Client: Which surface of the target does this minibinder cover?

Consultant: Mainly a helix, partly hydrophobic and partly polar, and a neighboring tryptophan-bearing loop on the coenzyme Q-binding protein COQ10 START domain-containing protein from an unclassified Rivularia. All structures and outcomes here are model predictions, not experimental measurements.

Client: The target sequence is: MLDFKYSSIINAPVEVVWKFHQRADVVKLLIPPWQSIQVIRREGIFGIGTMTEYRLFLAALSITWVARHTECEEYRFFTEEQISGPFEFWRHQHKFERENNQTRLTDEIIFSLPGGETVDFMSGWLVKSQLEGMFRYRHQVTKRECEYNS

The starting binder is: MKKKKILKDALIILILFLVFFPDKLRYFRYMRKARREAKEHGEDTPDLDEDPEFAEKELRQFIRHFIAFLKFFVRILREVLEEERRRRQ

Folding the sequences together gives this model.
Amino acid sequence: MLDFKYSSIINAPVEVVWKFHQRADVVKLLIPPWQSIQVIRREGIFGIGTMTEYRLFLAALSITWVARHTECEEYRFFTEEQISGPFEFWRHQHKFERENNQTRLTDEIIFSLPGGETVDFMSGWLVKSQLEGMFRYRHQVTKRECEYNS
Amino acid sequence: MKKKKILKDALIILILFLVFFPDKLRYFRYMRKARREAKEHGEDTPDLDEDPEFAEKELRQFIRHFIAFLKFFVRILREVLEEERRRRQ
Repeated sequence: MLDFKYSSIINAPVEVVWKFHQRADVVKLLIPPWQSIQVIRREGIFGIGTMTEYRLFLAALSITWVARHTECEEYRFFTEEQISGPFEFWRHQHKFERENNQTRLTDEIIFSLPGGETVDFMSGWLVKSQLEGMFRYRHQVTKRECEYNS
Repeated sequence: MKKKKILKDALIILILFLVFFPDKLRYFRYMRKARREAKEHGEDTPDLDEDPEFAEKELRQFIRHFIAFLKFFVRILREVLEEERRRRQ
């Protein structure tokens, strides 16, 4: 089991940052433009039970990845877990912490790869490197969208 | 056979390198294009990266690790093949 964290300060109130994550198009906004990921469908608006299906394109092959919201506490956190996909286990928590008039947004991912602890140990840094690039982009988009109206 | 299990795990890791390499290339190309377009309009590169060479450094680091891993993989493969040759004799 491996742990990844990315955290930044967003110059907007927690309520603004939380509401941004409730947008119907938020998933598409947060996908990095260099990644070959397609949102196939989303069932639900926001909150526990909301399900999102992605298609990951790997040259001529594609992989389906399905995630579902499993926890939601307004203005505090929400959590997604993989239902079906390339990982052995995947849980992604979004944490919102009020700091003065700003928000500390933290993305934490707990994951494991097929092949067990040996593969996790030898290759987890590859996955973490990809996650870092992805979340750097996602946090920059979040800052741009939330800080624009301040 | 312990070496065959190590080879199987190494194959999974090799696949990860092969899957992620095109993504690293697209990232590098995306960032280079974005910086070029910002320069053509006389603007700073907005909200992309504080280090203008970050994407190139990421790609170079990935290739360095990939080459190191390929050396390890070839060694493990050779050891498995040598062990199998001894068993058949």

What about F17L/V19A/F20H? In the binder's first helix, Phe17 touches target Trp125 and Leu126, Val19 meets target Leu58, and Phe20 meets target Leu126, Val127 and Gln130.

Consultant: The design is predicted to be harmful. Most of those contacts persist, but binder His20 no longer reaches target Val127. Smaller or more polar side chains probably bury less hydrophobic surface.

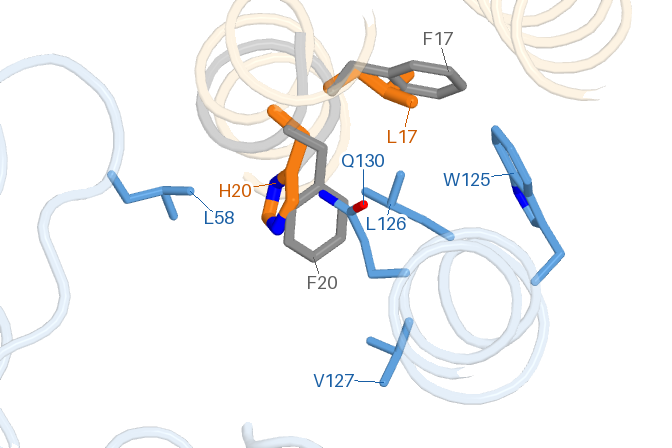
F20H and F17L near target Leu58, Trp125 and Leu126, with old side chains gray, new ones orange and target residues blue. The close-ups each come from a single predicted structure, whose polar contacts are dashed; some don't hold up in repeat predictions, and the text doesn't count them.

Client: And I12M/F62E? Ile12 touches target Val119, and Phe62, in the second helix, touches target Leu126.

Consultant: This is expected to reduce affinity. Met12 keeps its partner, while Glu62 only grazes the target. A charge may suit that hydrophobic patch poorly.

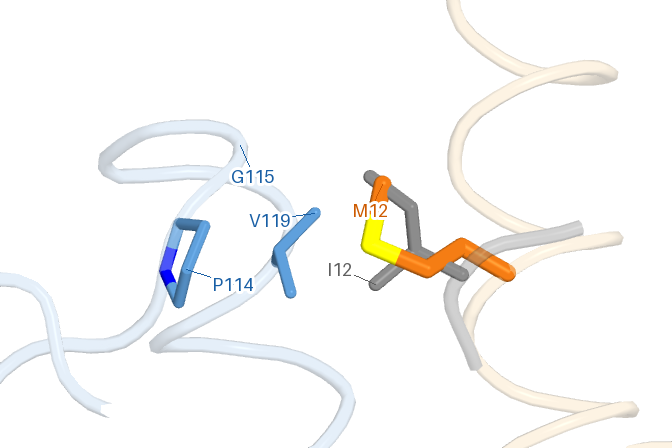
I12M near target Pro114, Gly115 and Val119.

Client: What of D9E/I13G/E58L? Asp9 rests on target Thr118 and Val119, Ile13 on target Met122 and Ser123, and Glu58 hydrogen-bonds to target Ser129.

Consultant: It is computed to be strongly unfavorable, and no reliable binding arrangement emerges. Glycine might weaken both helix and packing, but no change is isolated.

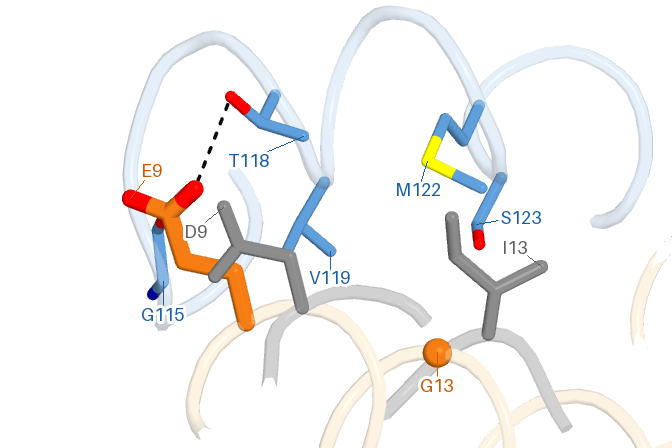
D9E and I13G near target Thr118, Val119 and Met122.

Client: And F17K/D23E/R26I? Phe17 covers target Trp125 and Leu126, while Asp23 and Arg26 hydrogen-bond to the target's Gln130 and Trp34 backbone, respectively.

Consultant: This is predicted to be very harmful. The binder cannot be placed with confidence, perhaps because charge enters a hydrophobic patch and arginine's hydrogen bond disappears.

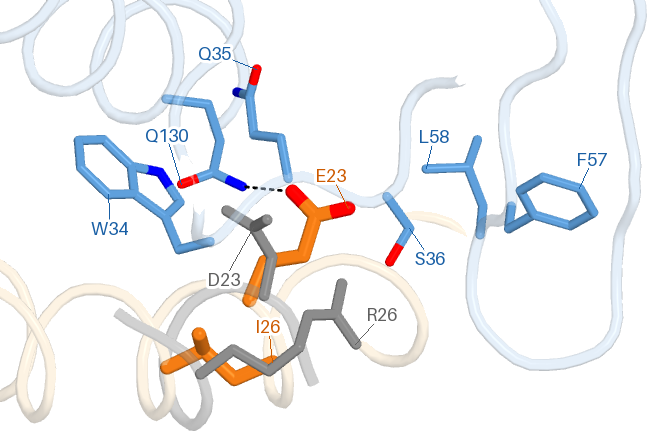
D23E and R26I near target Trp34, Gln35 and Gln130.

Client: How about I12V/I13L, where the isoleucines cover target Val119, Met122 and Ser123?

Consultant: It is predicted to be harmless but no better, so the parent sequence stays. Val12 loses target Val119 while Leu13 picks it up, which may balance out.

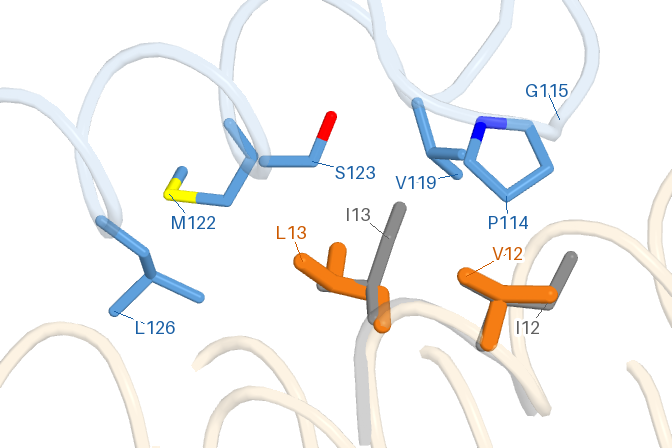
I13L and I12V near target Val119, Met122 and Ser123.

Client: And Y27M/F54Y? Tyr27 lies against target Trp34, and Phe54 against target Arg136.

Consultant: This is expected to enhance affinity and becomes the parent sequence. Both contacts survive, and Tyr54 hydrogen-bonds to the backbone of target Gly133. Binder Asp47 and Asp49 gain salt bridges to target Arg144 and Arg136. The added polar pairing may help, though neither change can be credited alone.

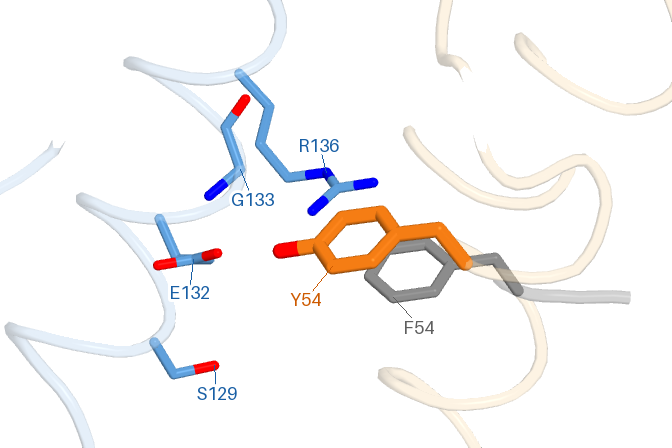
F54Y near target Gly133 and Arg136.

Client: What about I13V/F17Y/M31Y? Ile13 now touches target Met122, Phe17 touches target Met122, Trp125 and Leu126, and Met31 touches target Trp34.

Consultant: The design is computed to be favorable and is carried forward. Val13 meets target Val119, Met122 and Ser123, Tyr17 keeps target Leu126, and Tyr31 sets a ring against target Trp34. The smaller valine may let the helices fit more closely.

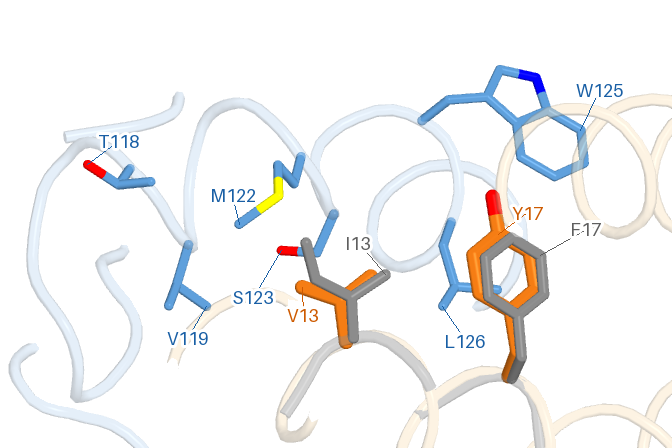
I13V and F17Y near target Val119, Met122 and Leu126.

Client: And M27V/P46T/H65Y? Met27 touches target Trp34, Pro46 grazes target Gln140, and His65 touches target Trp125.

Consultant: It is computed to be unfavorable. Both tryptophan contacts remain, while Thr46 sits free and binder Ala10 loses target Met122. These differences offer no clear explanation.

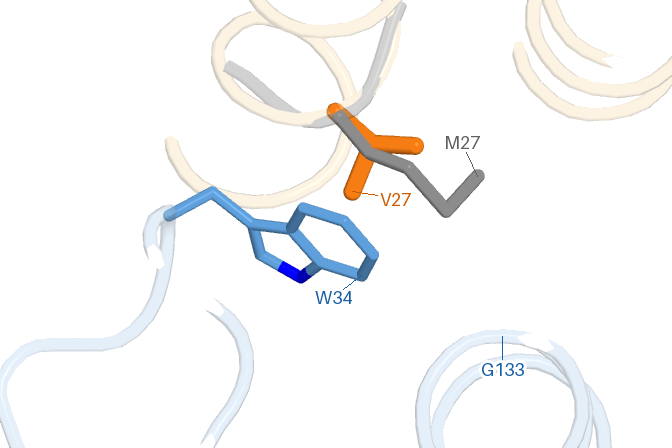
M27V near target Trp34 and Gly133.

Client: What of D9A/K24Y/D51N? Asp9 touches target Thr118 and Val119, Lys24 hydrogen-bonds to target Ser129 and Gln130, and Asp51 brushes target Arg136.

Consultant: This is predicted to be helpful and becomes the parent sequence. Ala9 meets target Thr118 and Met122. Tyr24 lies on target Leu126 and Gln130 while bonding to Ser129, and Asn51 hydrogen-bonds to target Arg136 and Gln140. Tyrosine plausibly suits this boundary between hydrophobic and polar surface, but any of the changes may contribute.

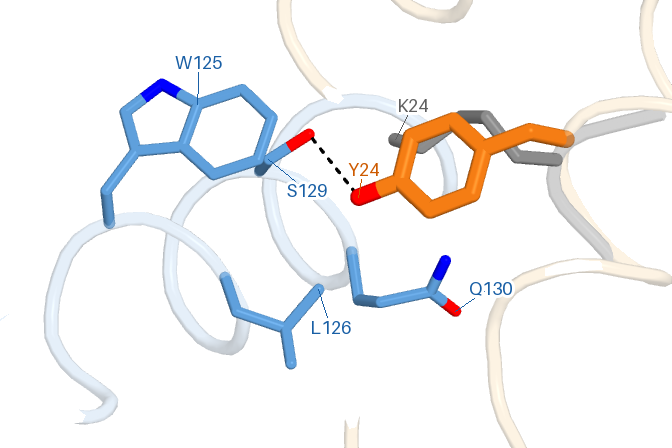
K24Y near target Leu126, Ser129 and Gln130.

Client: And Y54F/I67A? Tyr54 lies along target Glu132, Gly133 and Arg136, with its backbone bond; Ile67 has no lasting target contact.

Consultant: It is predicted to be harmless, and the parent sequence stays. Phe54 keeps the packing, suggesting that the ring matters more than the hydroxyl.

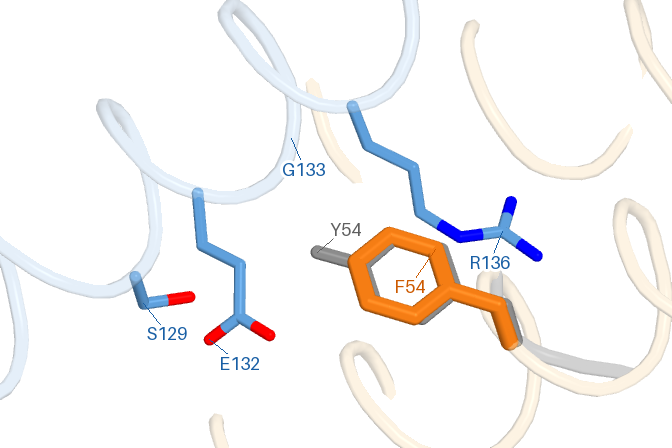
Y54F near target Glu132, Gly133 and Arg136.

Client: How about D47E/Y54F/E58Q? Besides that same tyrosine, Asp47 grazes target Gln140, and Glu58 bonds to target Ser129 near the like-charged target Glu132.

Consultant: Affinity is expected to stay level, and the changes are not kept. Glu47 forms a salt bridge with target Arg144, and Gln58 bonds to target Ser129 and Glu132. Competition from water may limit their value.

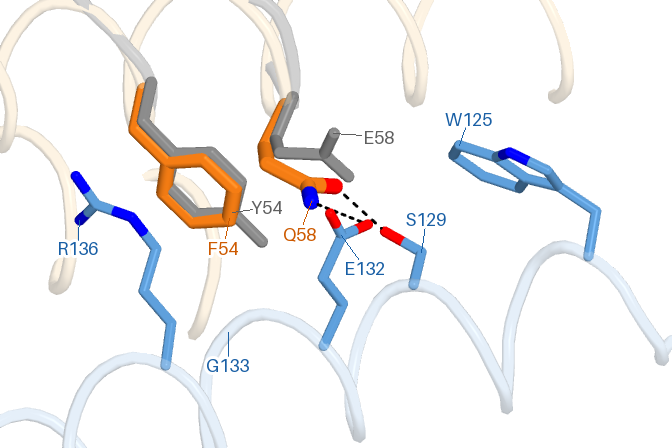
Y54F and E58Q near target Ser129, Glu132 and Arg136.

Client: And F20Q/D47Q/E58L, replacing those same acids and Phe20, which covers target Leu126 and Gln130?

Consultant: This is computed to be neutral and is not adopted. Gln20 keeps both contacts and hydrogen-bonds to target Gln130, while binder Gln47 and Leu58 hardly engage. New hydrogen bonds may offset the one lost at position 58.

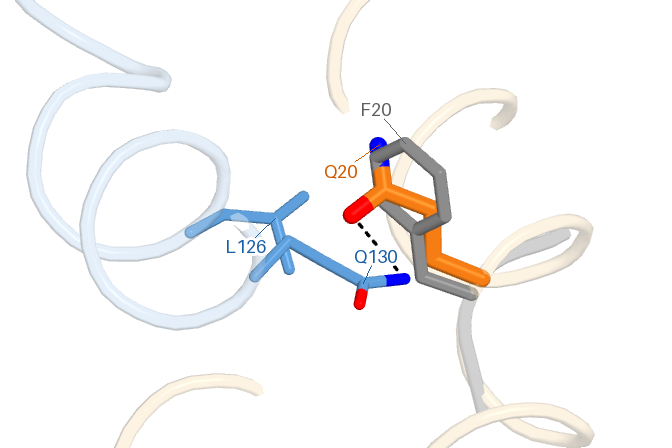
F20Q near target Leu126 and Gln130.

Client: What about Y24G/E50G? Tyr24 engages target Leu126, Ser129 and Gln130; Glu50 skims target Arg136.

Consultant: It is expected to reduce affinity sharply. Neither glycine holds a contact, and the binder shifts, with Val13, Tyr31 and Asn51 each losing a partner. Removing the central ring is a likely cause, though both glycines could also loosen the helices.

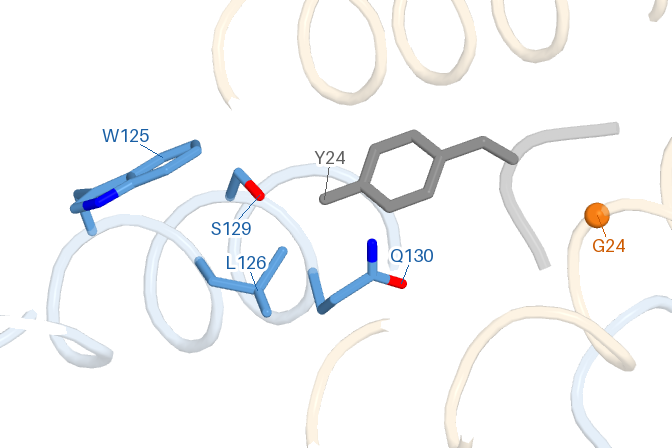
Y24G near target Leu126, Ser129 and Gln130.

Client: And D23V/Y54F/Q61A? Asp23 now only brushes target Trp34, Gln35 and Gln130, Tyr54 bonds to target Gly133, and Gln61 touches target Trp125.

Consultant: The design is predicted to be harmful. Phe54 and Ala61 retain their packing, and Val23 makes only glancing contacts. Valine may be a poor match for the nearby target glutamines.

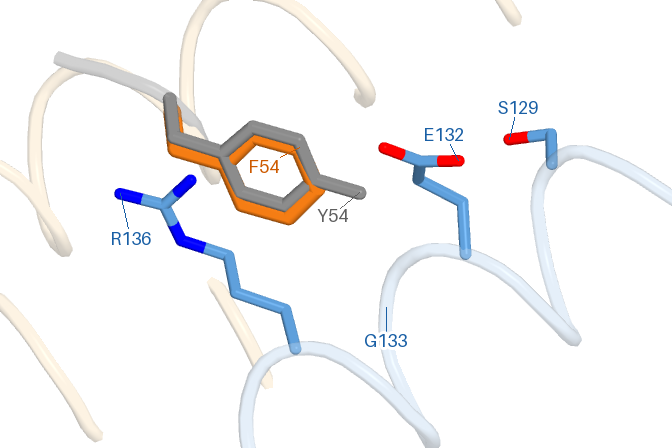
Y54F beside target Glu132, Gly133 and Arg136.

Client: What of I6V/A9L/V13L? Ile6 grazes target Met122, Ala9 meets target Thr118 and Met122, and Val13 meets target Val119, Met122 and Ser123.

Consultant: This is computed to be unfavorable. Val6 disengages, Leu9 makes little contact, and binder Ile12 and Leu13 lose target Val119. Leu13 is tolerated in an earlier design, so the combined bulk may be the problem.

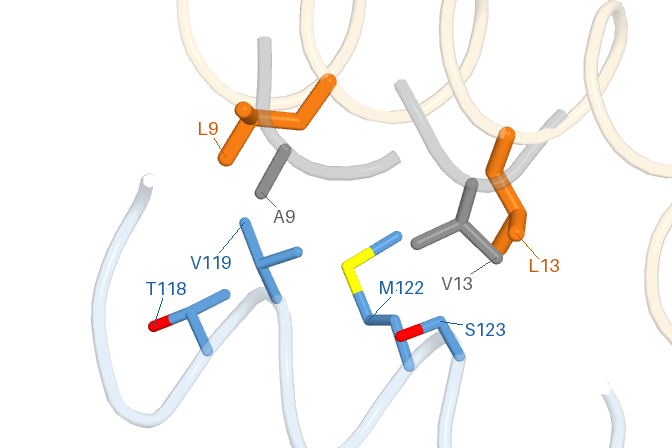
V13L and A9L near target Thr118, Val119 and Met122.

Client: And K4R/L16M/Q61A? Lys4 has no stable partner, Leu16 skims target Leu113, Ser123 and Leu126, and Gln61 touches target Trp125.

Consultant: It is predicted to be harmless, without displacing the parent sequence. Arg4 stays free, Met16 meets target Ser123, and Ala61 still reaches target Trp125. These positions seem tolerant.

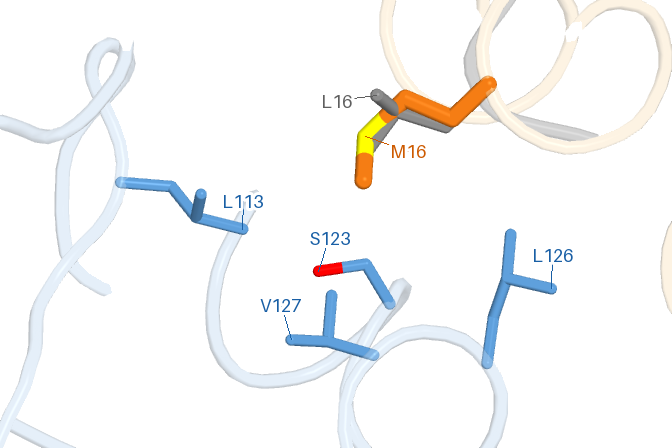
L16M near target Leu113, Ser123 and Leu126.

Client: How about just D23V/Y54F, replacing the aspartate near target Gln130 and the tyrosine bonded to target Gly133?

Consultant: That is expected to reduce affinity. Val23 again sits loosely, and Phe54 packs without the bond. Since Y54F appears in neutral designs, suspicion falls on D23V, or on the pairing.

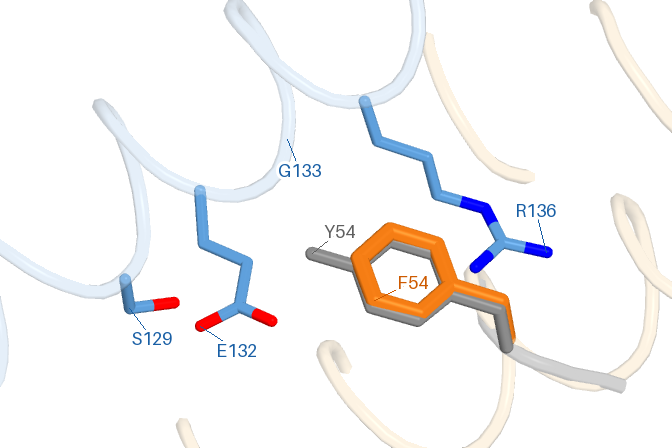
Y54F with target Ser129, Gly133 and Arg136.

Client: And M27Y/N51E/Q61D? Met27 touches target Trp34, Asn51 bonds to target Arg136 and Gln140, and Gln61 touches target Trp125.

Consultant: It is computed to be unfavorable. All keep their partners, and Glu51 even forms a salt bridge with target Arg136. However, binder Tyr54 loses target Glu132 and Gly133, and that lost packing may outweigh the bridge.

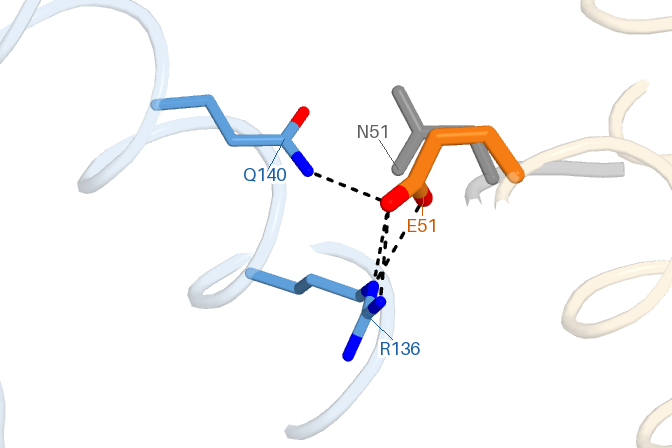
N51E near target Arg136 and Gln140.

Client: Which design is best overall?

Consultant: The one combining Y27M/F54Y, I13V/F17Y/M31Y and D9A/K24Y/D51N. Together they are expected to enhance affinity greatly over the start, with a confidently predicted interface.

Its sequence is: MKKKKILKAALIVLILYLVFFPDYLRMFRYYRKARREAKEHGEDTPDLDENPEYAEKELRQFIRHFIAFLKFFVRILREVLEEERRRRQ

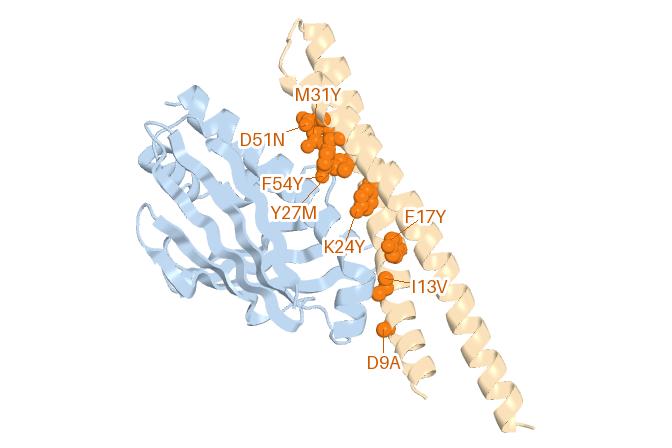
The whole final complex, with the target pale blue, the binder pale orange and side chains differing from the start as orange spheres.

Client: What does this target want from a binder?

Consultant: The predictions favor small side chains at binder positions 9 and 13, facing target Thr118, Val119 and Met122, and aromatic ones at 17 and 62, over the target's Trp125 and Leu126 patch. They favor binder Tyr24 where that patch meets target Ser129 and Gln130, and binder Arg26, Met27, Tyr30 and Tyr31 around target Trp34. Near target Arg136, they favor binder Asn51 and a ring at 54.

Because the changes come in groups, individual roles remain inferences. Still, the predictions argue against glycine at binder positions 13 or 24, charge at 17 or 62, valine at 23, and bulk at both 9 and 13, and an extra salt bridge does not reliably improve predicted affinity.